The target is a bacterial MqsA family antitoxin from a type II toxin-antitoxin system: MKCAICHNGYTKAGKTSIILERGQATVIIKHIPANICENCGEEYVSSEVNLEILQRAENAFSRGIMLELLDFAA

The starting binder is an antibody Fv: VH: QITLKESGPTLVKPTQTLTLTCTFSGFSLTSIRLELSWIRQPPGKALEWLASIDVLNGQTYNPSLKSRLTVTKDTSKNQVVLTMTNMDPVDTATYYCARDDVRGFDYWGQGTLVTVSS VL: DIQMTQSPSSLSTSVGDRVTITCRASQDIQFFVAWYQQKPGKAPKLLIYDADSLESGVASRFSGSGSGTDFTFTISSLQPEDVATYFCQQDYDLNQTFGQGTKLEIK

In silico complex, binder last:
């Protein structure tokens, strides 16, 4: 797909990591499938993956942890 | 220029604790994309990933060795430290520090051979 | 653990020949495979990531392909400096695992 930010590059399938914070709690999710612009590095996550990220983050926050690291592939 | 260098003892006796330091330069651990990892290679054998650490102190460990491993960092010194307890002759290997930029291990140190022998 | 089974274990061929090395994952890992070159006494060097992406500064004679469980690494025209051991690695989950390696020699 053509990059919507730089308008010069095309995206390629890859992975990314994300940090989510709520109050003093932090959730790190690694190995998230994403399309990444080969020119500018902009990262694009599908709506399905984004919903899974939000669900996993909410579950982690509800456990009351200060720091949790999650493997998306797990 | 990105460099990584492993330092620590080259000879360790069985049951002792190994402490290795990776000193890196030419980049900062400022993005969650980046990890510093420890990987070992017994002579003539496959590489084995041990542990990784990120900018937020997110630590991951090889499940088969997790009880023996601790990885820490000192950002002010650009250092990552591996501690491995209860060393055994089967742990004799070259120990590498490597950078992971989500794509693979793109920069490696030269490695340090650690021999575990009485 | 995701096991990476690499073949052949060793290979001897001539300068200019096409070299093919395969790697099979014990489960579907999509395209998250990397390939490394390791010369004696040296650290591995990343050549290919995400199954088919060429790392910056790596010669175009190196390539990769595959998805799912079966992956292929190719040297289109073998050069004398390509004598090394080659490893695949899965980067699908955080517990990264490596193939046993393929030793490549020139006749």
């Amino acid at each position: 797909m053509k990059c919507a930010i730089c308008h010069n590059g095309y995206t390629k399938a890859g992975k990314t990591s994300i940090i989510l914070e709520r109050g003093q709690a932090t959730v790190i999710i690694k190995h998230i499938p994403a399309n990444i612009c080969e020119n500018c590095g902009e990262e694009y996550v599908s709506s399905e993956v984004n919903l899974e990220i939000l669900q996993r983050a909410e579950n982690a926050f509800s456990r009351g942890i200060m720091l949790e690291l999650l493997d998306f592939a797990a | 220029q990105i460099t990584l260098k492993e330092s620590g003892p080259t000879l360790v006796k069985p049951t002792q604790t190994l402490t290795l330091t990776c000193t890196f330069s030419g980049f900062s651990l400022t993005s969650i994309r980046l990890e510093l990892s420890w990987i070992r290679q017994p002579p003539g054998k496959a590489l084995e990933w041990l542990a990784s650490i990120d900018v937020l102190n997110g630590q991951t460990y090889n499940p088969s060795l997790k009880s023996r491993l601790t990885v820490t960092k000192d950002t002010s010194k650009n250092q990552v430290v591996l501690t491995m307890t209860n060393m055994d002759p089967v742990d004799t290997a070259t120990y590498y520090c490597a950078r992971d930029d989500v794509r693979g291990f793109d920069y490696w140190g030269q490695g340090t051979l650690v021999t575990v022998s009485s | 653990d995701i096991q990476m089974t690499q073949s052949p274990s060793s290979l001897s061929t001539s300068v200019g020949d096409r070299v093919t090395i395969t790697c099979r994952a014990s489960q579907d890992i999509q395209f998250f495979v990397a390939w490394y070159q390791q010369k004696p006494g040296k650290a591995p060097k990343l050549l290919i990531y995400d199954a088919d992406s060429l790392e910056s500064g790596v010669a175009s004679r190196f390539s990769g392909s595959g998805s799912g469980t079966d992956f292929t690494f190719t040297i289109s025209s073998l050069q004398p400096e390509d004598v090394a051991t080659y490893f695949c690695q899965q980067d699908y989950d955080l517990n990264q695992t490596f193939g046993q390696g393929t030793k490549l020699e020139i006749k």

The site lies mostly on the target's strands, taking in Lys12 through Ser17, Ile19, Thr26, Ile28, Lys30, His31, Pro33, Ile36, Glu43, Leu67, Leu69 and Asp71, with Ala73 and Ala74 in a loop. Binder residues are marked VH or VL and numbered sequentially along each chain; unmarked residues are the target's. All structures here are models, and whether a mutation strengthens binding, weakens it or leaves it alone is computed rather than measured.

We begin with VH Val102 to Tyr in CDR-H3 and VL Asp91 to Ser in CDR-L3, a pair that comes out behind in the prediction. One enlarges a side chain and the other removes a charge, but neither the start nor the variant can be placed reliably on the target, so contacts offer no explanation. The start remains the working design.

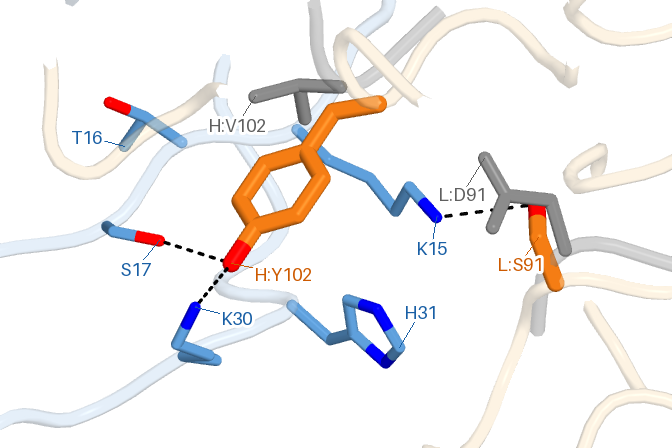
VH Val102 to Tyr and VL Asp91 to Ser, with old side chains gray, new ones orange, and target Lys15, Thr16, Ser17, Lys30 and His31 blue. These views use one predicted model apiece and draw its polar contacts as dashes; a bond that most other predictions lack is treated as absent in the text.

The next round combines VH Arg33 to Tyr in CDR-H1 with VL Ser53 to Trp in CDR-L2, and is computed to be unfavorable. With these two aromatics the binding geometry is still uncertain, and we cannot say which is responsible. Neither is kept.

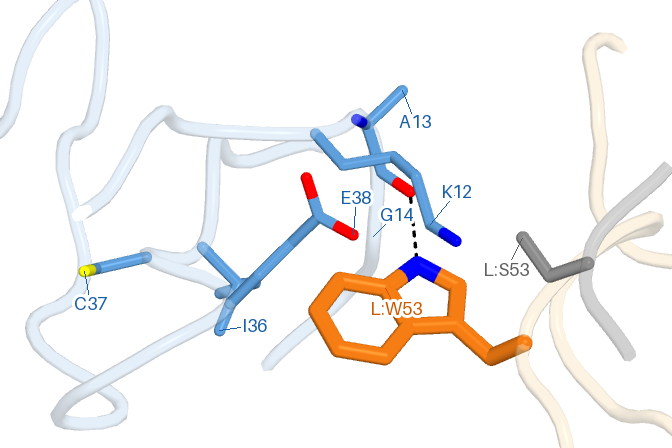
VL Ser53 to Trp, shown with Lys12, Ala13, Gly14 and Ile36 through Glu38.

VL Phe31 to Ile, in CDR-L1, is predicted to boost binding greatly. The Fv now takes up a well-defined position, with the isoleucine resting against Ala13. A compact aliphatic group may fit this stretch of strand where a phenyl ring cannot, although there is no trustworthy earlier structure for comparison. This becomes the working design.

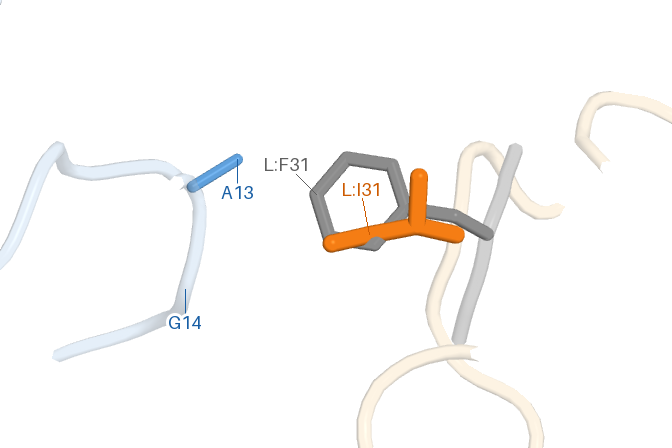
VL Phe31 to Ile beside Ala13 and Gly14.

Pairing VH Gly58 to Leu in CDR-H2 with VL Ser53 to Asn is predicted to diminish binding. The glycine only grazes Leu69, whereas the leucine lies against Ile28, Leu67 and Leu69. The asparagine keeps the serine's hydrogen bond to Lys12 and adds packing there. Elsewhere, VH Ile32 meets Lys30 and VL Asp50 gains a salt bridge to Lys15, while VH Leu56 loses Ile19. The added contacts do not explain the decline, and the two mutations cannot be separated here. Both are dropped.

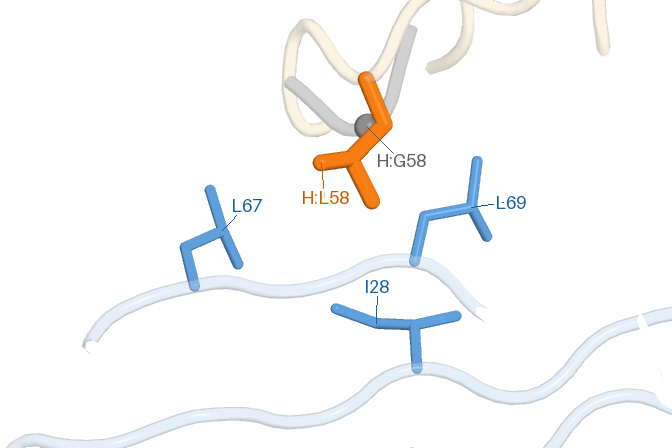
VH Gly58 to Leu with Ile28, Leu67 and Leu69.

In CDR-L3, VL Leu94 to Tyr comes out far behind in the prediction. The leucine nestles against Lys30, His31 and Asp71, and its backbone hydrogen-bonds to Asp71. With tyrosine, the model no longer settles on a binding position. The longer, rigid ring probably cannot occupy the same space, and the leucine stays.

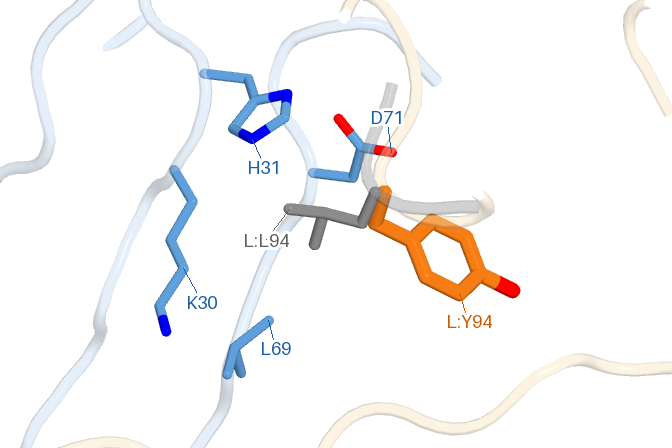
VL Leu94 to Tyr, superimposed on the earlier design's pose, with Lys30, His31, Leu69 and Asp71.

VL Gln96 to Leu, further along that loop, comes out about level in the prediction. Both side chains merely brush His31, which may be why exchanging an amide for a hydrocarbon matters so little. The working design keeps its glutamine.

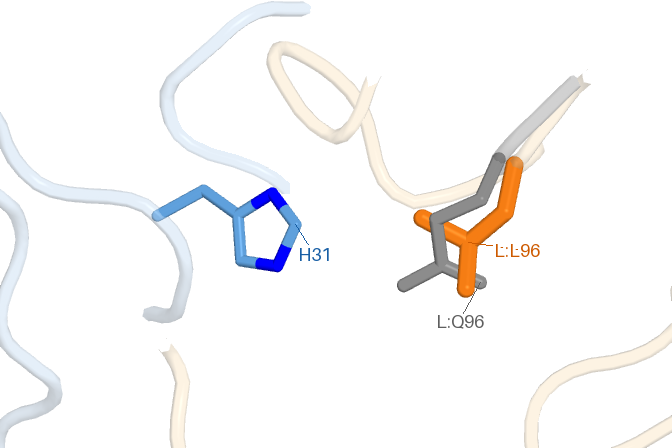
VL Gln96 to Leu near His31.

VL Asp91 to Leu is computed to be strongly unfavorable. The aspartate forms a salt bridge with Lys15 while its backbone hydrogen-bonds to Lys15 and His31, and the leucine variant has no dependable placement. Leucine is similarly branched but cannot pair with a lysine's positive charge, so the lost carboxylate is the likely cause. We retain the aspartate.

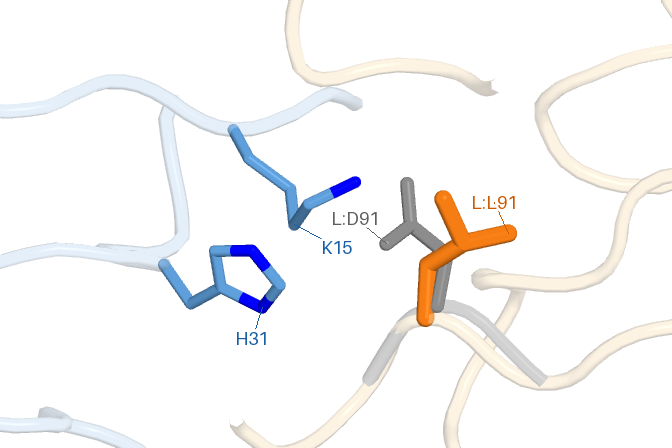
VL Asp91 to Leu, overlaid on the earlier design's pose, with Lys15 and His31.

In CDR-L2, VL Asp52 to Asn leaves predicted binding essentially unchanged. A salt bridge to Lys12 gives way to a glancing contact at no evident cost. Salt bridges differ in value, and this one may do little more than repay the cost of taking its charges out of water. The mutation is not carried forward.

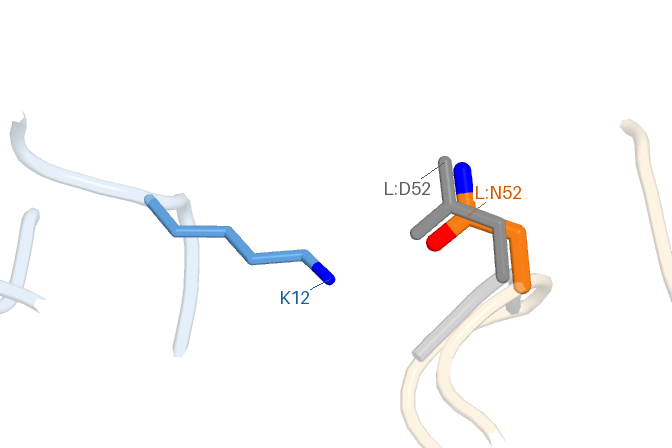
VL Asp52 to Asn alongside Lys12.

Together, VH Gln59 to Leu in CDR-H2 and VL Asp93 to Ile in CDR-L3 come out ahead in the prediction. VH residue 59 hardly reaches Leu69 in either form. The visible difference is at VL residue 93, where the aspartate sits close to the equally negative Asp71 and the isoleucine instead packs against Ala73. Trading repulsion for a nonpolar contact is a plausible reason for the gain, though neither mutation is tested alone. Both enter the working design.

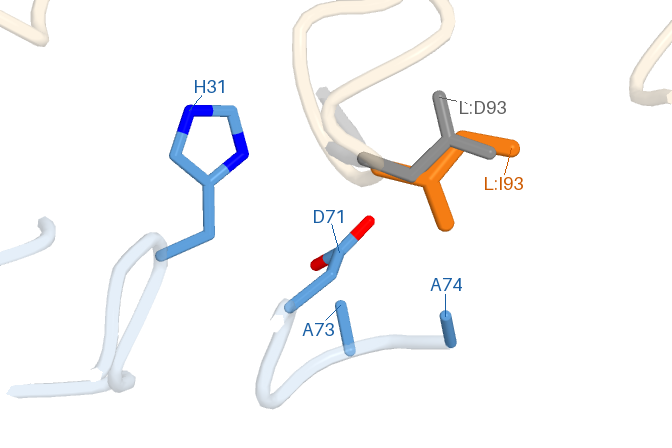
VL Asp93 to Ile with His31, Asp71, Ala73 and Ala74.

VH Val102 to Asp with VL Asp91 to Trp is predicted to diminish binding sharply. The valine packs against Lys15 and makes a backbone hydrogen bond to it; the aspartate replacing it bonds to Ser17 instead. The tryptophan preserves the backbone bonds to Lys15 and His31 and leans on Lys15, but the salt bridge is gone. New backbone-mediated hydrogen bonds to Lys15 from VH Arg33 and VL Tyr92 do not compensate. Either mutation could be costly, though the result fits the earlier sign that VL residue 91 needs its charge. The working design stands.

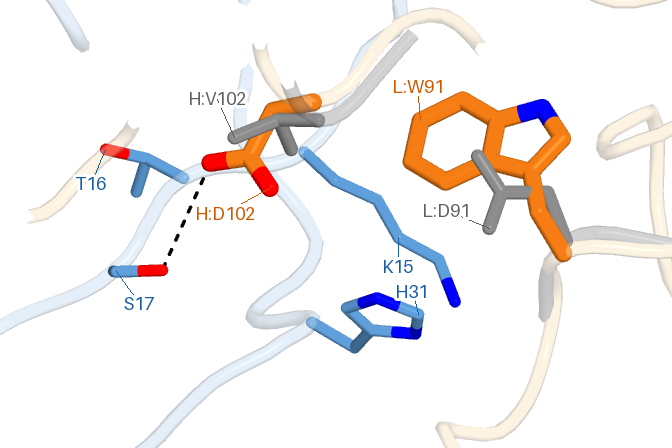
VL Asp91 to Trp and VH Val102 to Asp around Lys15, Thr16, Ser17 and His31.

VL Leu94 to Asn is computed to be highly unfavorable. The leucine's contacts with Lys30, His31 and Asp71 give way to a complex that cannot be modelled with confidence. Asparagine is close to leucine in size, so excess bulk cannot explain both this and the tyrosine result. The position seems to need nonpolar character as well as a particular shape, and leucine is retained.

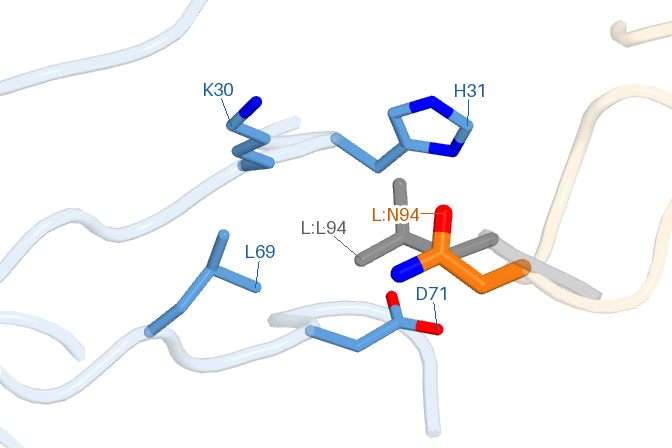
VL Leu94 to Asn, placed on the earlier design's pose, with Lys30, His31, Leu69 and Asp71.

On its own, VH Gly58 to Val comes out behind in the prediction. Glycine skims Ile28 and Leu69, while valine packs against both and against Leu67, and VL Leu94 also gains contact with Leu69. As in the round with leucine here, the extra packing does not account for the outcome. Perhaps the loop needs a backbone conformation that glycine adopts more easily. The glycine stays.

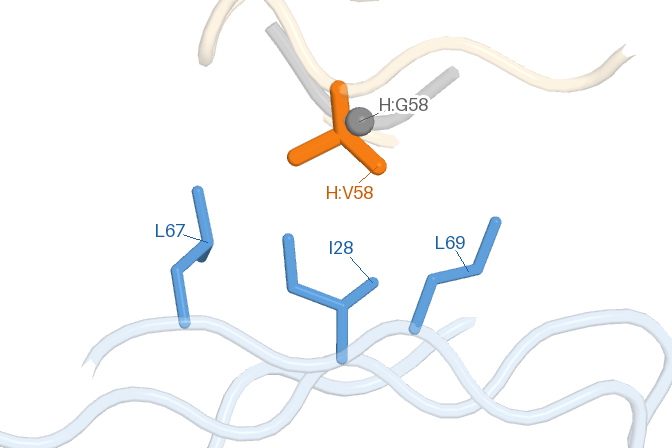
VH Gly58 to Val facing Ile28, Leu67 and Leu69.

VH Val102 to Leu is predicted to boost binding. Leucine keeps the valine's backbone hydrogen bond and packing with Lys15, and extends to Thr16. VH Arg33 also gains a hydrogen bond to the Lys15 backbone. The longer aliphatic side chain appears to cover more of the strand without giving up the existing hold, and it joins the working design.

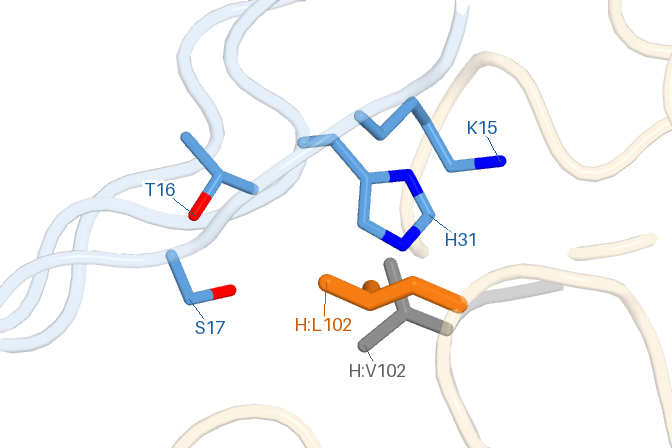
VH Val102 to Leu with Lys15, Thr16, Ser17 and His31.

With VH Thr60 to Lys, in CDR-H2, the design comes out far behind in the prediction. Threonine sits against Leu69, whereas the lysine variant cannot be positioned reliably. A long, charged side chain probably suits this nonpolar contact poorly, and repulsion from Lys30 might contribute. We keep the threonine.

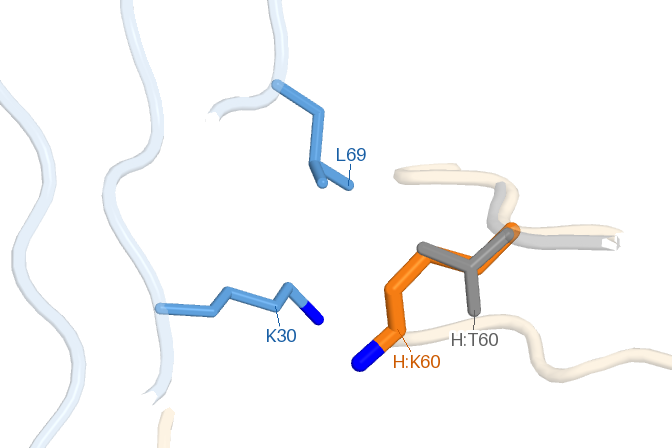
VH Thr60 to Lys, superimposed on the earlier design's pose, with Lys30 and Leu69.

VH Leu56 to Ile, in the same loop, is computed to be roughly neutral. Both isomers lie against Ile19 and Ile28, suggesting that this hydrophobic patch accepts either branching pattern. Leucine remains in the working design.

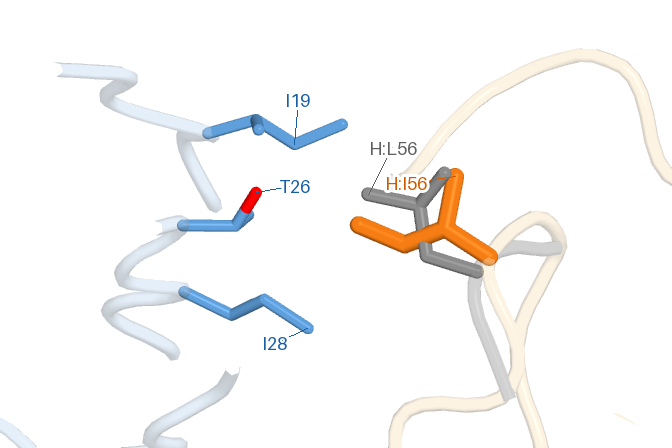
VH Leu56 to Ile with Ile19, Thr26 and Ile28.

The best design overall carries VH Gln59 to Leu, VH Val102 to Leu, VL Phe31 to Ile and VL Asp93 to Ile. It comes out far ahead of the start in the prediction, with a confidently modelled interface.

Its sequence is: VH: QITLKESGPTLVKPTQTLTLTCTFSGFSLTSIRLELSWIRQPPGKALEWLASIDVLNGLTYNPSLKSRLTVTKDTSKNQVVLTMTNMDPVDTATYYCARDDLRGFDYWGQGTLVTVSS VL: DIQMTQSPSSLSTSVGDRVTITCRASQDIQIFVAWYQQKPGKAPKLLIYDADSLESGVASRFSGSGSGTDFTFTISSLQPEDVATYFCQQDYILNQTFGQGTKLEIK

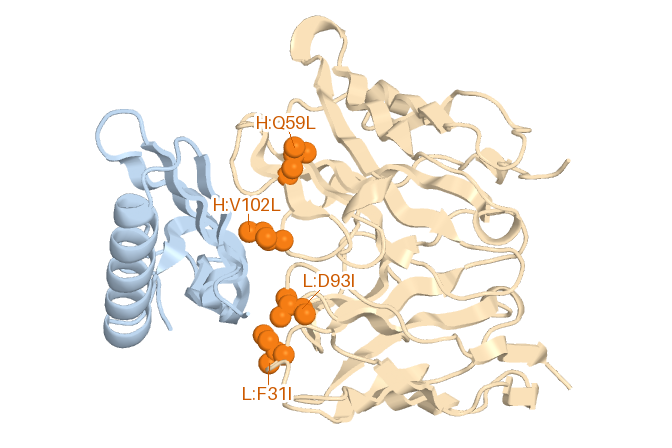
The whole final complex, with the target pale blue, the binder pale orange, and side chains that differ from the start as orange spheres.

The predictions favor a binder that holds Lys15 and His31 through CDR-L3, with aspartate at VL 91 for the salt bridge and leucine at VL 94 against Lys30, His31 and Asp71. Around these, they favor aliphatic side chains: isoleucine at VL 31 against Ala13, leucine at VH 102 across Lys15 and Thr16, and leucine or isoleucine at VH 56 on Ile19 and Ile28. Isoleucine also looks preferable to an acid at VL 93, near Asp71, although that evidence comes from a paired mutation.

In the final model, VH Glu35 and VH Asp54 pair with Lys30, and VH Arg33 with Glu43, but no round isolates their contributions. The charge at VL 52 appears dispensable, and VL 96 accepts glutamine or leucine. What the predictions discourage is removing the acid at VL 91, putting tyrosine or asparagine at VL 94, keeping phenylalanine at VL 31, replacing the threonine at VH 60 with lysine, or filling the space beside VH Gly58 simply because a larger side chain would touch more of the target.